Researcher: This site on a WbqC-like protein from the PVC group is mostly helical, with aromatic and methionine side chains set among charged ones. How does a nanobody cover the greasy part while satisfying the charges?

The target is: MTCVAGHQPNLYPYGGFFAKAASVDVFVIVDNTQYVKKEYHNRNRIRMSDGSVQWLSIPVKNSGRYKQAINAVEIDNSKNWRHVHERTLFLNYKKAEHFDFFYPRIEEMLRREWVMLADFNISFIRMCFDMLEIRTPLKVASSEGISGASTLLILDICRKTGSESYLHGKHSADYVDFDLLGSAGVRNRIQDYSACPYGQPAGGFAPNLSIIDIFFNCGPMSRELVMKGNSIRELSGPAL

The starting nanobody is: EVQLVESGGGLVQAGGSLRLSCVASGIDVSKVIMAWYRQPPGNERDWVATIYQSRTLYADSVKGRFTVSRDNAKNTLYLQMNSLEPEDTATYYCWDSKSRIWGQGTLVTVSS

Predicted structure:
């Protein structure tokens, strides 16, 4: 039974994103839904050397661009964001145990020129699949002709990938019609991700930061840590 | 007290292959992050590949063509370079995360 999940292409996603991707047979990047300011599309959180949690953001061209799709978002390259990201990561993570394991790879990415937000995000996600040894095929919704919204988007993902099961996020009940999916033959599964603690140089533990924090602090052990926090339950039990 | 000695560089035609070696002393190559870097003539040193425990990472420009490996019994790091291109011309350096020193490097020249 083939299981699929979809997710918008977040910037520097957290561990739960990759735990979901590793737990399915096909993973679909939903690049053709609406860009939303204050979501994780152009920003995510990291731990600063002083212990504070801060946003690391890619500036984007959004003024006057009502309801633009994520894959249409242009990076605002009038800002020197690549240098800002490089310096911020170096200064705050240079003493992390596994800094040298990961930093050269992200530095190489940041040295390239990037025009579209989704292209950067998808390239980073593919790099993370490699680093986490996630062998799940990664598909891009716009390239697969996948469309729709909400529940109908999920149904189209299942049909276009030939999948009979869908792995939902924790909060999917807020907007997904599980009965509609069930009547269409889709088995519903729910991911419940809980970040497992790991050492952070500033002490204490700030959960659910960007995967970057896990890579720098845990290095090759990052996959094991990410998967340990992941649990999956069947939604439709015997009532089916 | 850590020493890293690169060898195996030379002149090779485009499409050819070379194998570089880095013999280490004063560290255990199996216990640290080991990496290859390269410095093209007149340019900055660029990351090529990393090996740590059972994991390897590659720069996109070399992925699929280069393979990093190690022989723990000989305390030696290797870089197998296949399908060489003129832009691979550089001095290649071995590096380890514990000492953070560079070897003296070995020159690779790829002619068209």
């Amino acid at each position: 039974m083939t299981c699929v999940a979809g997710h918008q292409p977040n910037l520097y996603p957290y561990g739960g994103f990759f735990a979901k991707a590793a737990s399915v047979d096909v993973f679909v990047i939903v690049d053709n839904t609406q860009y939303v300011k204050k979501e994780y599309h152009n920003r995510n959180r990291i731990r600063m050397s002083d212990g504070s949690v801060q946003w690391l953001s890619i500036p984007v061209k959004n003024s006057g661009r009502y309801k633009q799709a994520i894959n249409a978002v242009e990076i605002d390259n009038s800002k020197n964001w690549r240098h800002v990201h490089e310096r911020t990561l170096f200064l705050n993570y240079k003493k992390a145990e596994h800094f040298d394991f990961f930093y050269p790879r992200i530095e190489e990415m940041l040295r390239r020129e990037w025009v579209m937000l989704a292209d950067f995000n998808i390239s980073f996600i593919r790099m993370c699949f490699d680093m986490l040894e996630i062998r799940t095929p990664l598909k891009v919704a716009s390239s697969e002709g996948i469309s729709g919204a909400s529940t109908l988007l999920i149904l189209d993902i299942c049909r276009k990938t030939g999948s009979e099961s869908y792995l939902h996020g924790k909060h999917s009940a807020d907007y997904v019609d599980f009965d509609l999916l069930g009547s269409a033959g889709v088995r519903n599964r729910i991911q419940d991700y809980s970040a497992c603690p790991y050492g952070q140089p500033a002490g204490g533990f700030a959960p659910n930061l960007s995967i970057i924090d896990i890579f720098f602090n845990c290095g090759p052990m990052s996959r094991e840590l990410v998967m340990k926090g992941n649990s999956i339950r069947e939604l439709s039990g015997p009532a089916l | 007290e850590v020493q890293l000695v690169e060898s195996g560089g030379g002149l090779v035609q485009a499409g050819g292959s070379l194998r570089l070696s880095c013999v280490a002393s004063g560290i255990d190559v199996s216990k640290v992050i080991m990496a290859w870097y390269r410095q093209p003539p007149g340019n900055e040193r660029d990351w090529v590949a990393t090996i740590y425990q059972s994991r390897t990472l590659y720069a996109d420009s070399v992925k699929g063509r280069f393979t990093v490996s190690r022989d723990n019994a000989k305390n030696t790091l290797y870089l197998q370079m296949n399908s060489l291109e003129p832009e691979d011309t550089a001095t290649y350096y071995c590096w380890d995360s514990k000492s953070r020193i560079w070897g003296q490097g070995t020159l690779v020249t790829v002619s068209s």

Modeller: All structures and binding changes here are computed, not measured. Numbering runs sequentially along each chain. Initially, binder Ile33, Tyr52, Arg55 and Leu57 surround target Phe101, while binder Trp95, Ser97 and Arg100 meet target Asp100. Mutations always refer to the binder.

Researcher: What do Ile33→Tyr, Ser97→Leu and Arg100→Lys do to binding?

Modeller: Negative, strongly so in the prediction. All three original residues contact target Asp100, and the variant has no reliable pose. Larger side chains at 33 and 97 may crowd that area.

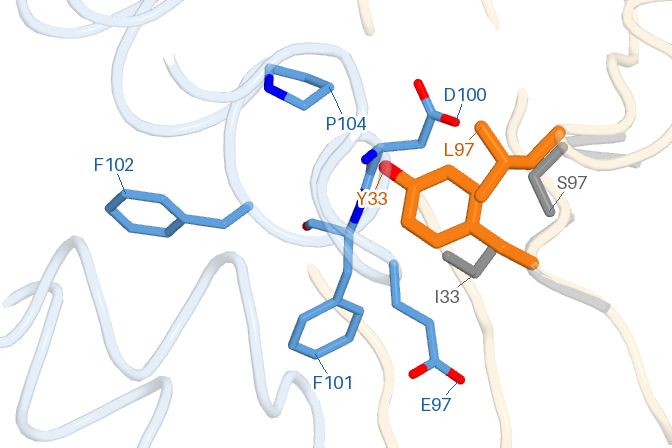
Ile33→Tyr and Ser97→Leu overlaid on the earlier pose near target Asp100 and Phe101, with old side chains gray, new ones orange and target residues blue. The close-ups each come from a single predicted structure, whose polar contacts are dashed; only those that persist from model to model count as bonds in the text.

Researcher: Are Tyr52→Gly and Leu57→Phe bad news?

Modeller: Yes, predicted binding falls steeply, with no convincing placement. Both original residues touch target Phe101. Glycine removes a ring and phenylalanine adds bulk, so either could spoil the fit.

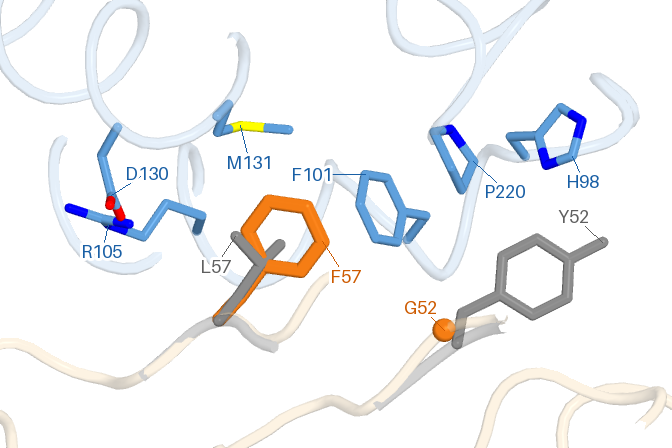
Tyr52→Gly and Leu57→Phe overlaid on the earlier pose near target His98, Phe101 and Met131.

Researcher: Should I prioritize Ile51→Leu, Arg55→Met and Thr56→Ala?

Modeller: Yes, predicted binding rises, making this the current lead. Arg55 had a salt bridge to target Glu133 and hydrogen bonds to the target backbone. Met55 gives these up, lying against target Phe101 and Pro220. Leu51 and Ala56 graze Phe101, and binder Leu57 gains target Phe102. Nonpolar coverage may outweigh the lost polar bonds.

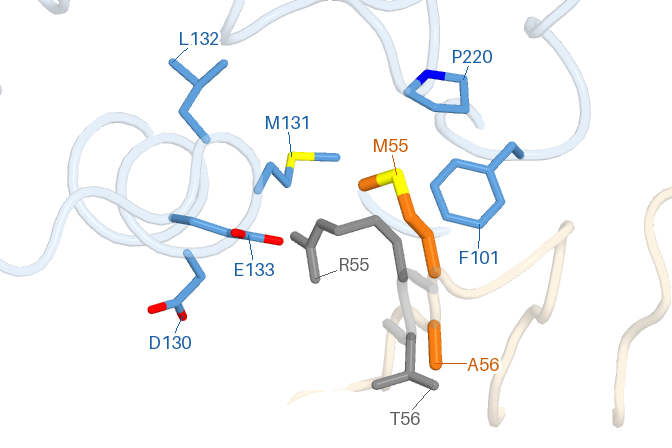
Arg55→Met and Thr56→Ala near target Phe101, Glu133 and Pro220.

Researcher: Are Ile33→Val and Leu57→Met a downgrade from that?

Modeller: No, a predicted upgrade, and both carry forward. The smaller Val33 keeps target Asp100 and Phe101, while flexible Met57 adds target Arg105 to leucine's contacts. Binder Tyr52 loses target Pro220. Either mutation could explain the gain.

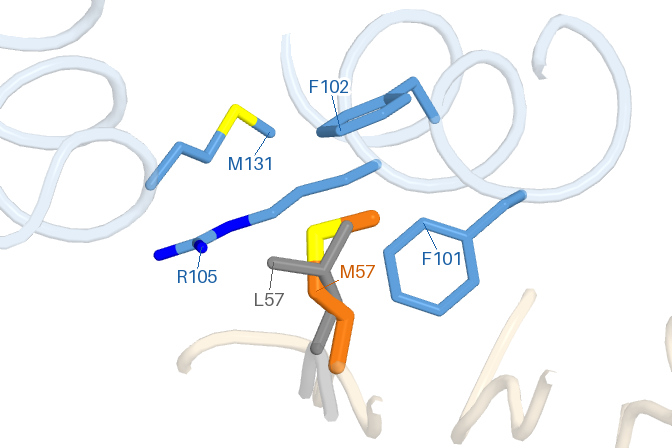
Leu57→Met among target Phe101, Phe102, Arg105 and Met131.

Researcher: Would Val33→Ile, Tyr52→His and Met57→Leu make the binder better?

Modeller: Probably not; it looks far worse in the model. Ile33 and His52 keep their predecessors' partners, Leu57 loses target Arg105, and binder Ala59 gains target Glu108. The smaller, more polar histidine may cover target Phe101 less well.

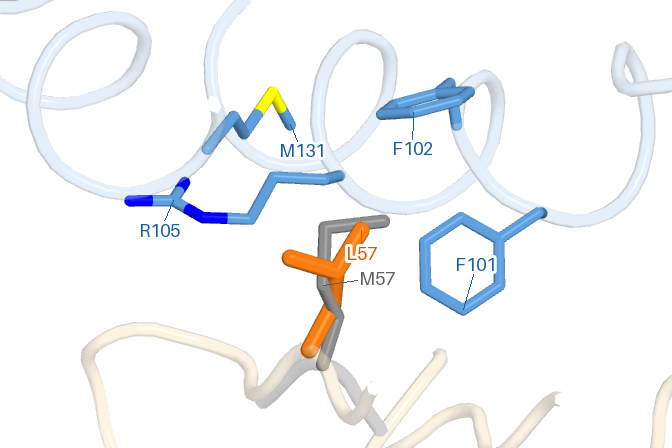
Met57→Leu beside target Phe101, Arg105 and Met131.

Researcher: What's the effect of Asp28→Ile, Val33→Ile and Met57→Leu?

Modeller: Negative, as predicted. Position 28 has no lasting target contact either way, Ile33 keeps valine's partners, and Leu57 again loses target Arg105. The milder drop with Tyr52 intact suggests histidine contributes to the previous one.

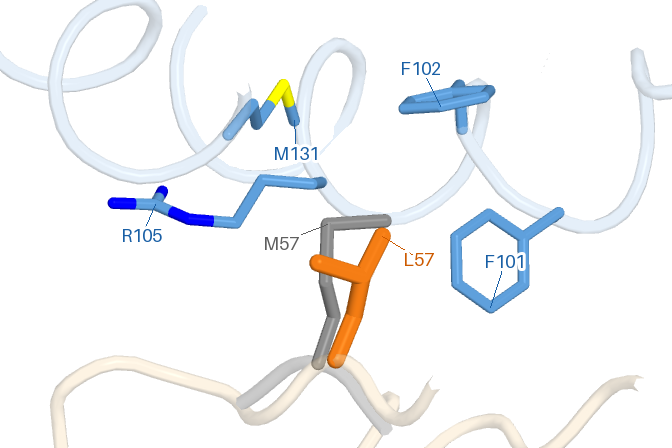
Met57→Leu near target Phe102, Arg105 and Met131.

Researcher: Are Thr50→Ser, Ala56→Phe and Met57→Leu bad news?

Modeller: No, good news in the prediction, and this becomes the current lead. Ser50 still touches target Phe101, Phe56 only brushes it, and Leu57 loses target Arg105. These contacts don't explain the gain, but leucine is evidently tolerable, casting suspicion on Ile33 in the previous two variants.

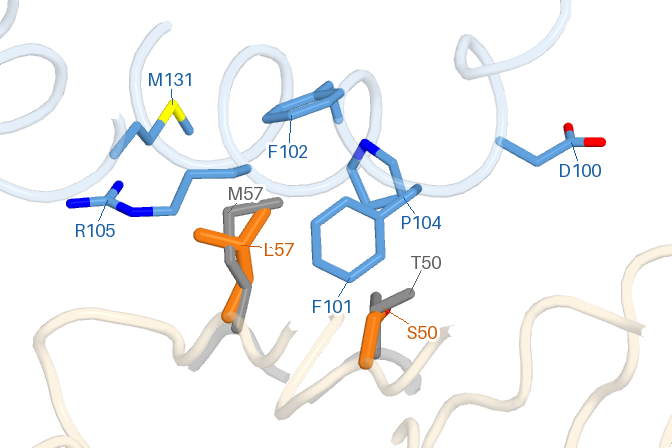
Met57→Leu and Thr50→Ser around target Phe101 and Arg105.

Researcher: Should I prioritize Val33→Lys, Ala59→Asn and Ser97→Tyr?

Modeller: No, predicted binding falls sharply, and the pose is uncertain. Small residues contacting target Asp100, Phe101 and Glu108 all become larger, so crowding is plausible.

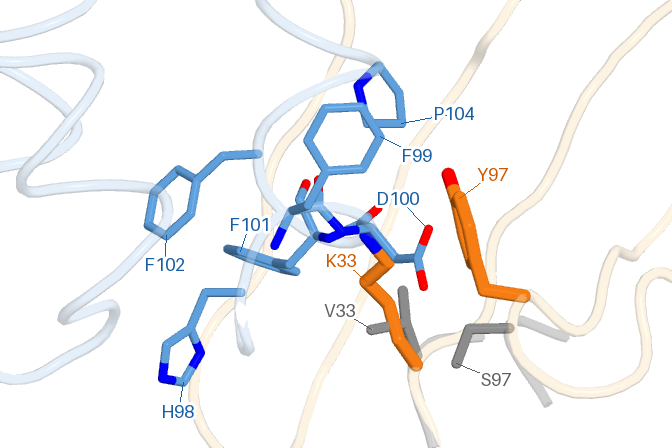
Val33→Lys and Ser97→Tyr overlaid on the earlier pose near target Asp100 and Phe101.

Researcher: Are Ser50→Thr and Leu51→Ile a downgrade?

Modeller: Yes, a predicted downgrade. Thr50 still meets target Phe101, but Ile51 loses leucine's light touch on it. Both new residues branch close to the backbone, which may fit less comfortably here.

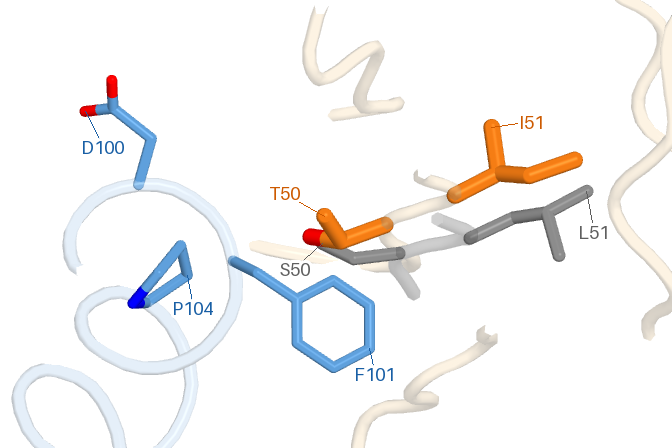
Ser50→Thr and Leu51→Ile near target Asp100 and Phe101.

Researcher: Would Val33→Ser, Met55→Val and Tyr58→Val improve it?

Modeller: Probably not; predicted binding is much weaker. Val55 keeps methionine's partners, but Val58 loses the backbone hydrogen bond to target Arg105, and binder Ser33 and Ser97 lose target Asp100. Binder Tyr52 and Gln53 gain target Pro220, suggesting a shifted fit.

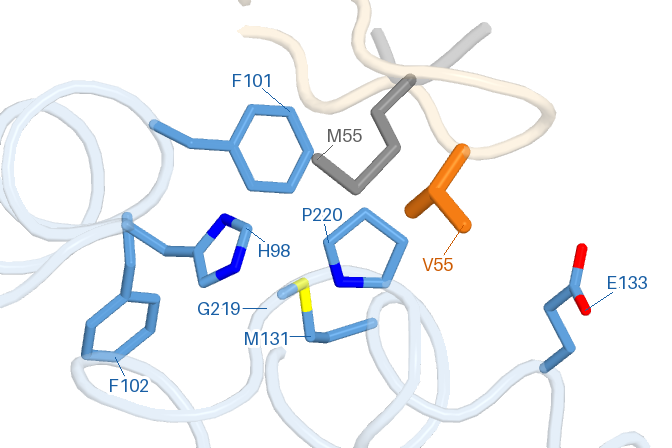
Met55→Val near target Phe101 and Pro220.

Researcher: What's the effect of Leu51→Met, Tyr58→His and Arg100→Tyr?

Modeller: Strongly negative in the model, with no dependable pose. Tyrosine cannot replace arginine's salt bridge to target Asp100, and His58 may disturb the backbone bond to target Arg105.

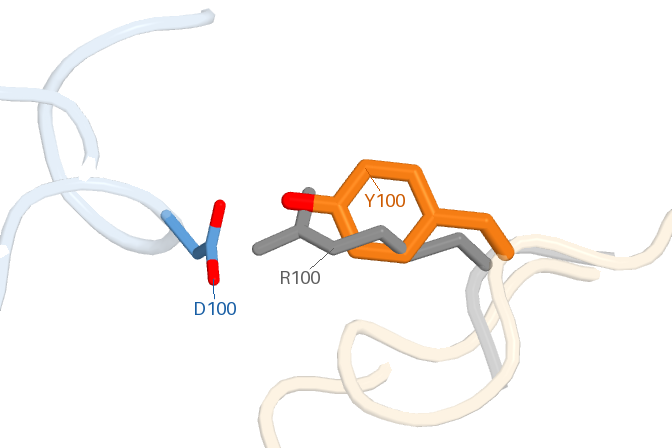
Arg100→Tyr overlaid on the earlier pose beside target Asp100.

Researcher: Are Val33→Asn and Arg100→His bad news?

Modeller: Yes, very bad for predicted binding, and the docking is unresolved. Asparagine brings a polar group where valine meets target Phe101, while the shorter, mostly neutral histidine is a poor substitute in the salt bridge to target Asp100.

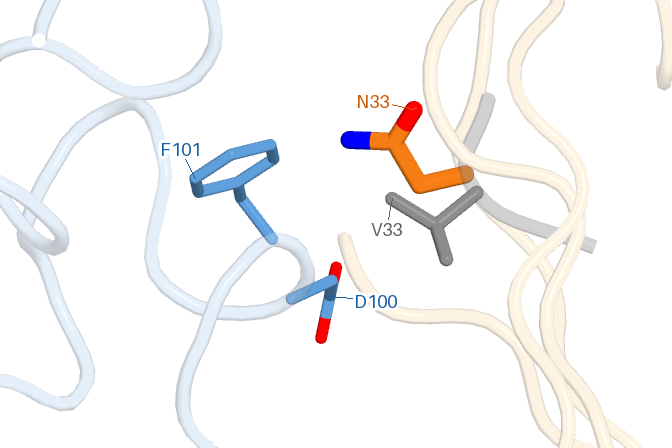
Val33→Asn beside target Asp100 and Phe101.

Researcher: Should I prioritize Leu57→Lys, Ala59→Pro and Ser97→Asp?

Modeller: No, predicted binding drops heavily, leaving no trustworthy pose. Lysine brings charge to the nonpolar patch of target Phe101, Phe102 and Met131. Proline constrains the backbone near target Glu108, and aspartate could repel target Asp100. Any might be responsible.

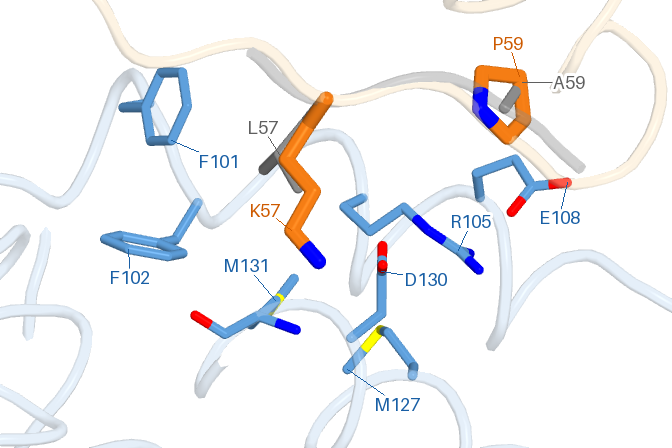
Leu57→Lys and Ala59→Pro overlaid on the earlier pose near target Phe102, Glu108 and Met131.

Researcher: Are Leu51→Arg, Phe56→Ile and Leu57→Met a downgrade?

Modeller: No, essentially a lateral move in the prediction, so the current lead stays. Positions 51 and 56 still only skim target Phe101, which may explain their tolerance. Met57 regains target Arg105 without net benefit.

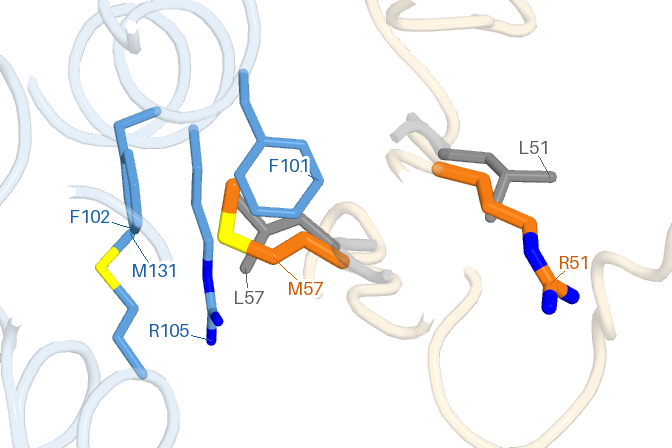
Leu57→Met and Leu51→Arg near target Phe101 and Arg105.

Researcher: Would Tyr52→Trp, Tyr58→Phe and Ser97→Arg make it better?

Modeller: Probably not; it looks far worse in the model. Trp52 adds a hydrogen bond to target His98, and Arg97 forms a salt bridge with target Asp100. However, binder Trp95 and Arg100 lose Asp100, and Phe58 loses the backbone bond to target Arg105.

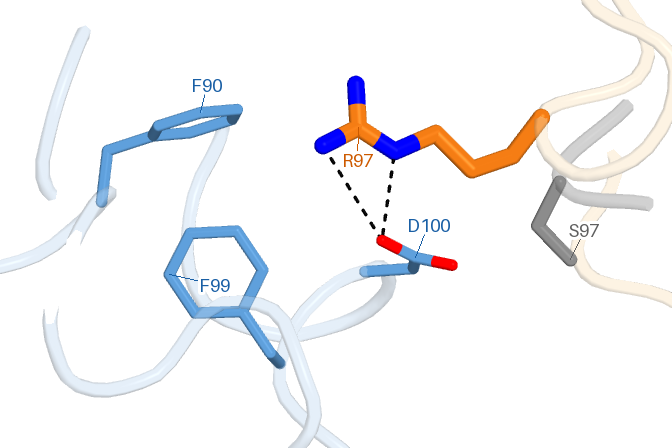
Ser97→Arg near target Phe99 and Asp100.

Researcher: What's the effect of Trp95→His and Arg100→His?

Modeller: Negative for predicted binding. Neither histidine holds on to target Asp100, so both tryptophan's broad contact and arginine's salt bridge disappear, probably explaining the loss.

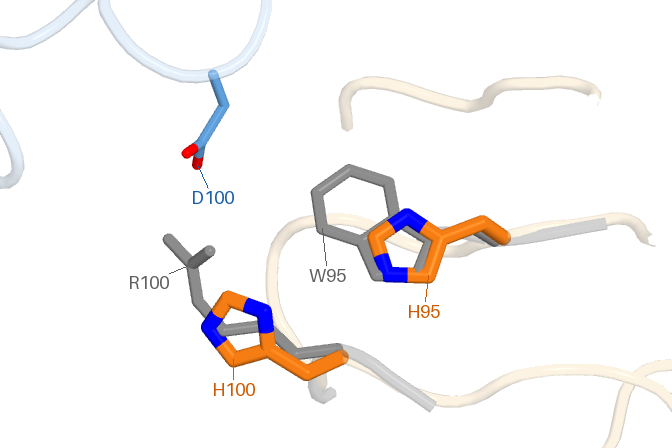
Trp95→His and Arg100→His near target Asp100.

Researcher: Are Tyr52→Phe and Ser97→Arg bad news?

Modeller: Yes, predicted binding is much weaker. Phe52 keeps target Phe101, but Arg97 again pairs with target Asp100 while binder Trp95 and Arg100 lose it. Arg97 seems to displace its neighbours, although tyrosine's missing hydroxyl could also matter.

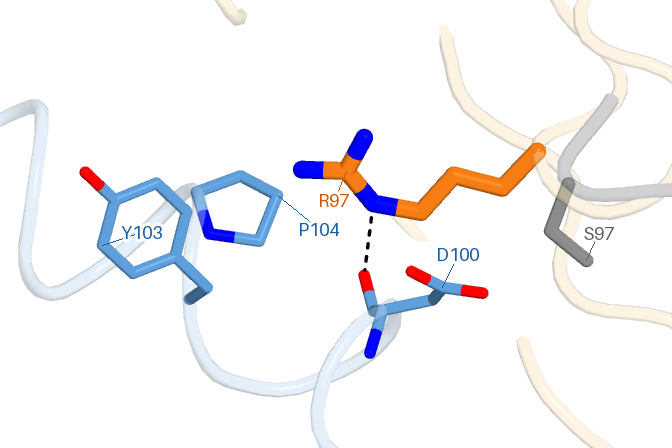
Ser97→Arg near target Asp100, Tyr103 and Pro104.

Researcher: Which design comes out best overall?

Modeller: The one carrying Ile33→Val, Thr50→Ser, Ile51→Leu, Arg55→Met and Thr56→Phe. It has a confidently modelled interface and is predicted to bind far better than the start.

Its sequence is: EVQLVESGGGLVQAGGSLRLSCVASGIDVSKVVMAWYRQPPGNERDWVASLYQSMFLYADSVKGRFTVSRDNAKNTLYLQMNSLEPEDTATYYCWDSKSRIWGQGTLVTVSS

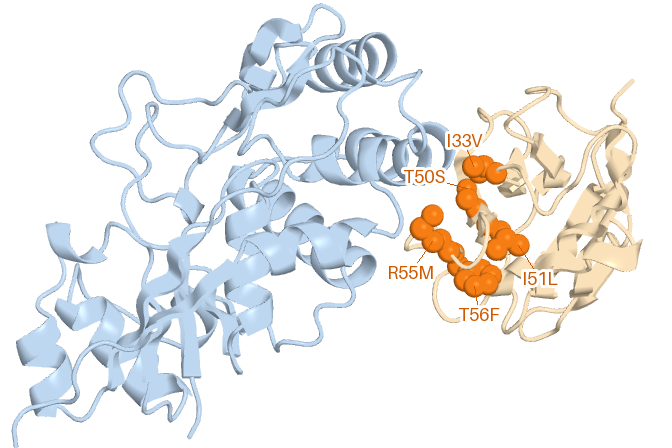
The final complex, with target pale blue, binder pale orange and side chains that differ from the start as orange spheres.

Researcher: What does this target want from a binder?

Modeller: The predictions favor close, uncharged coverage of target Phe101: small Val33 and Ser50, aromatic Tyr52, nonpolar Met55, and leucine or methionine at 57, reaching target Phe102 and Met131. Positions 51 and 56 are more peripheral.

Around that patch, they favor binder Trp95, a small Ser97 and Arg100 at target Asp100, plus Tyr58 with its backbone bond to target Arg105. The framework contributes Trp47 against target Pro104, Asp60 pairing with target Arg105 and Arg112, and Lys63 with target Asp130, though these are never varied.

They disfavor bulky or polar residues at 33, charge at 57, enlarging Ser97, and replacing Tyr52, Tyr58 or Arg100. Because the mutations come in groups, each preference is an inference.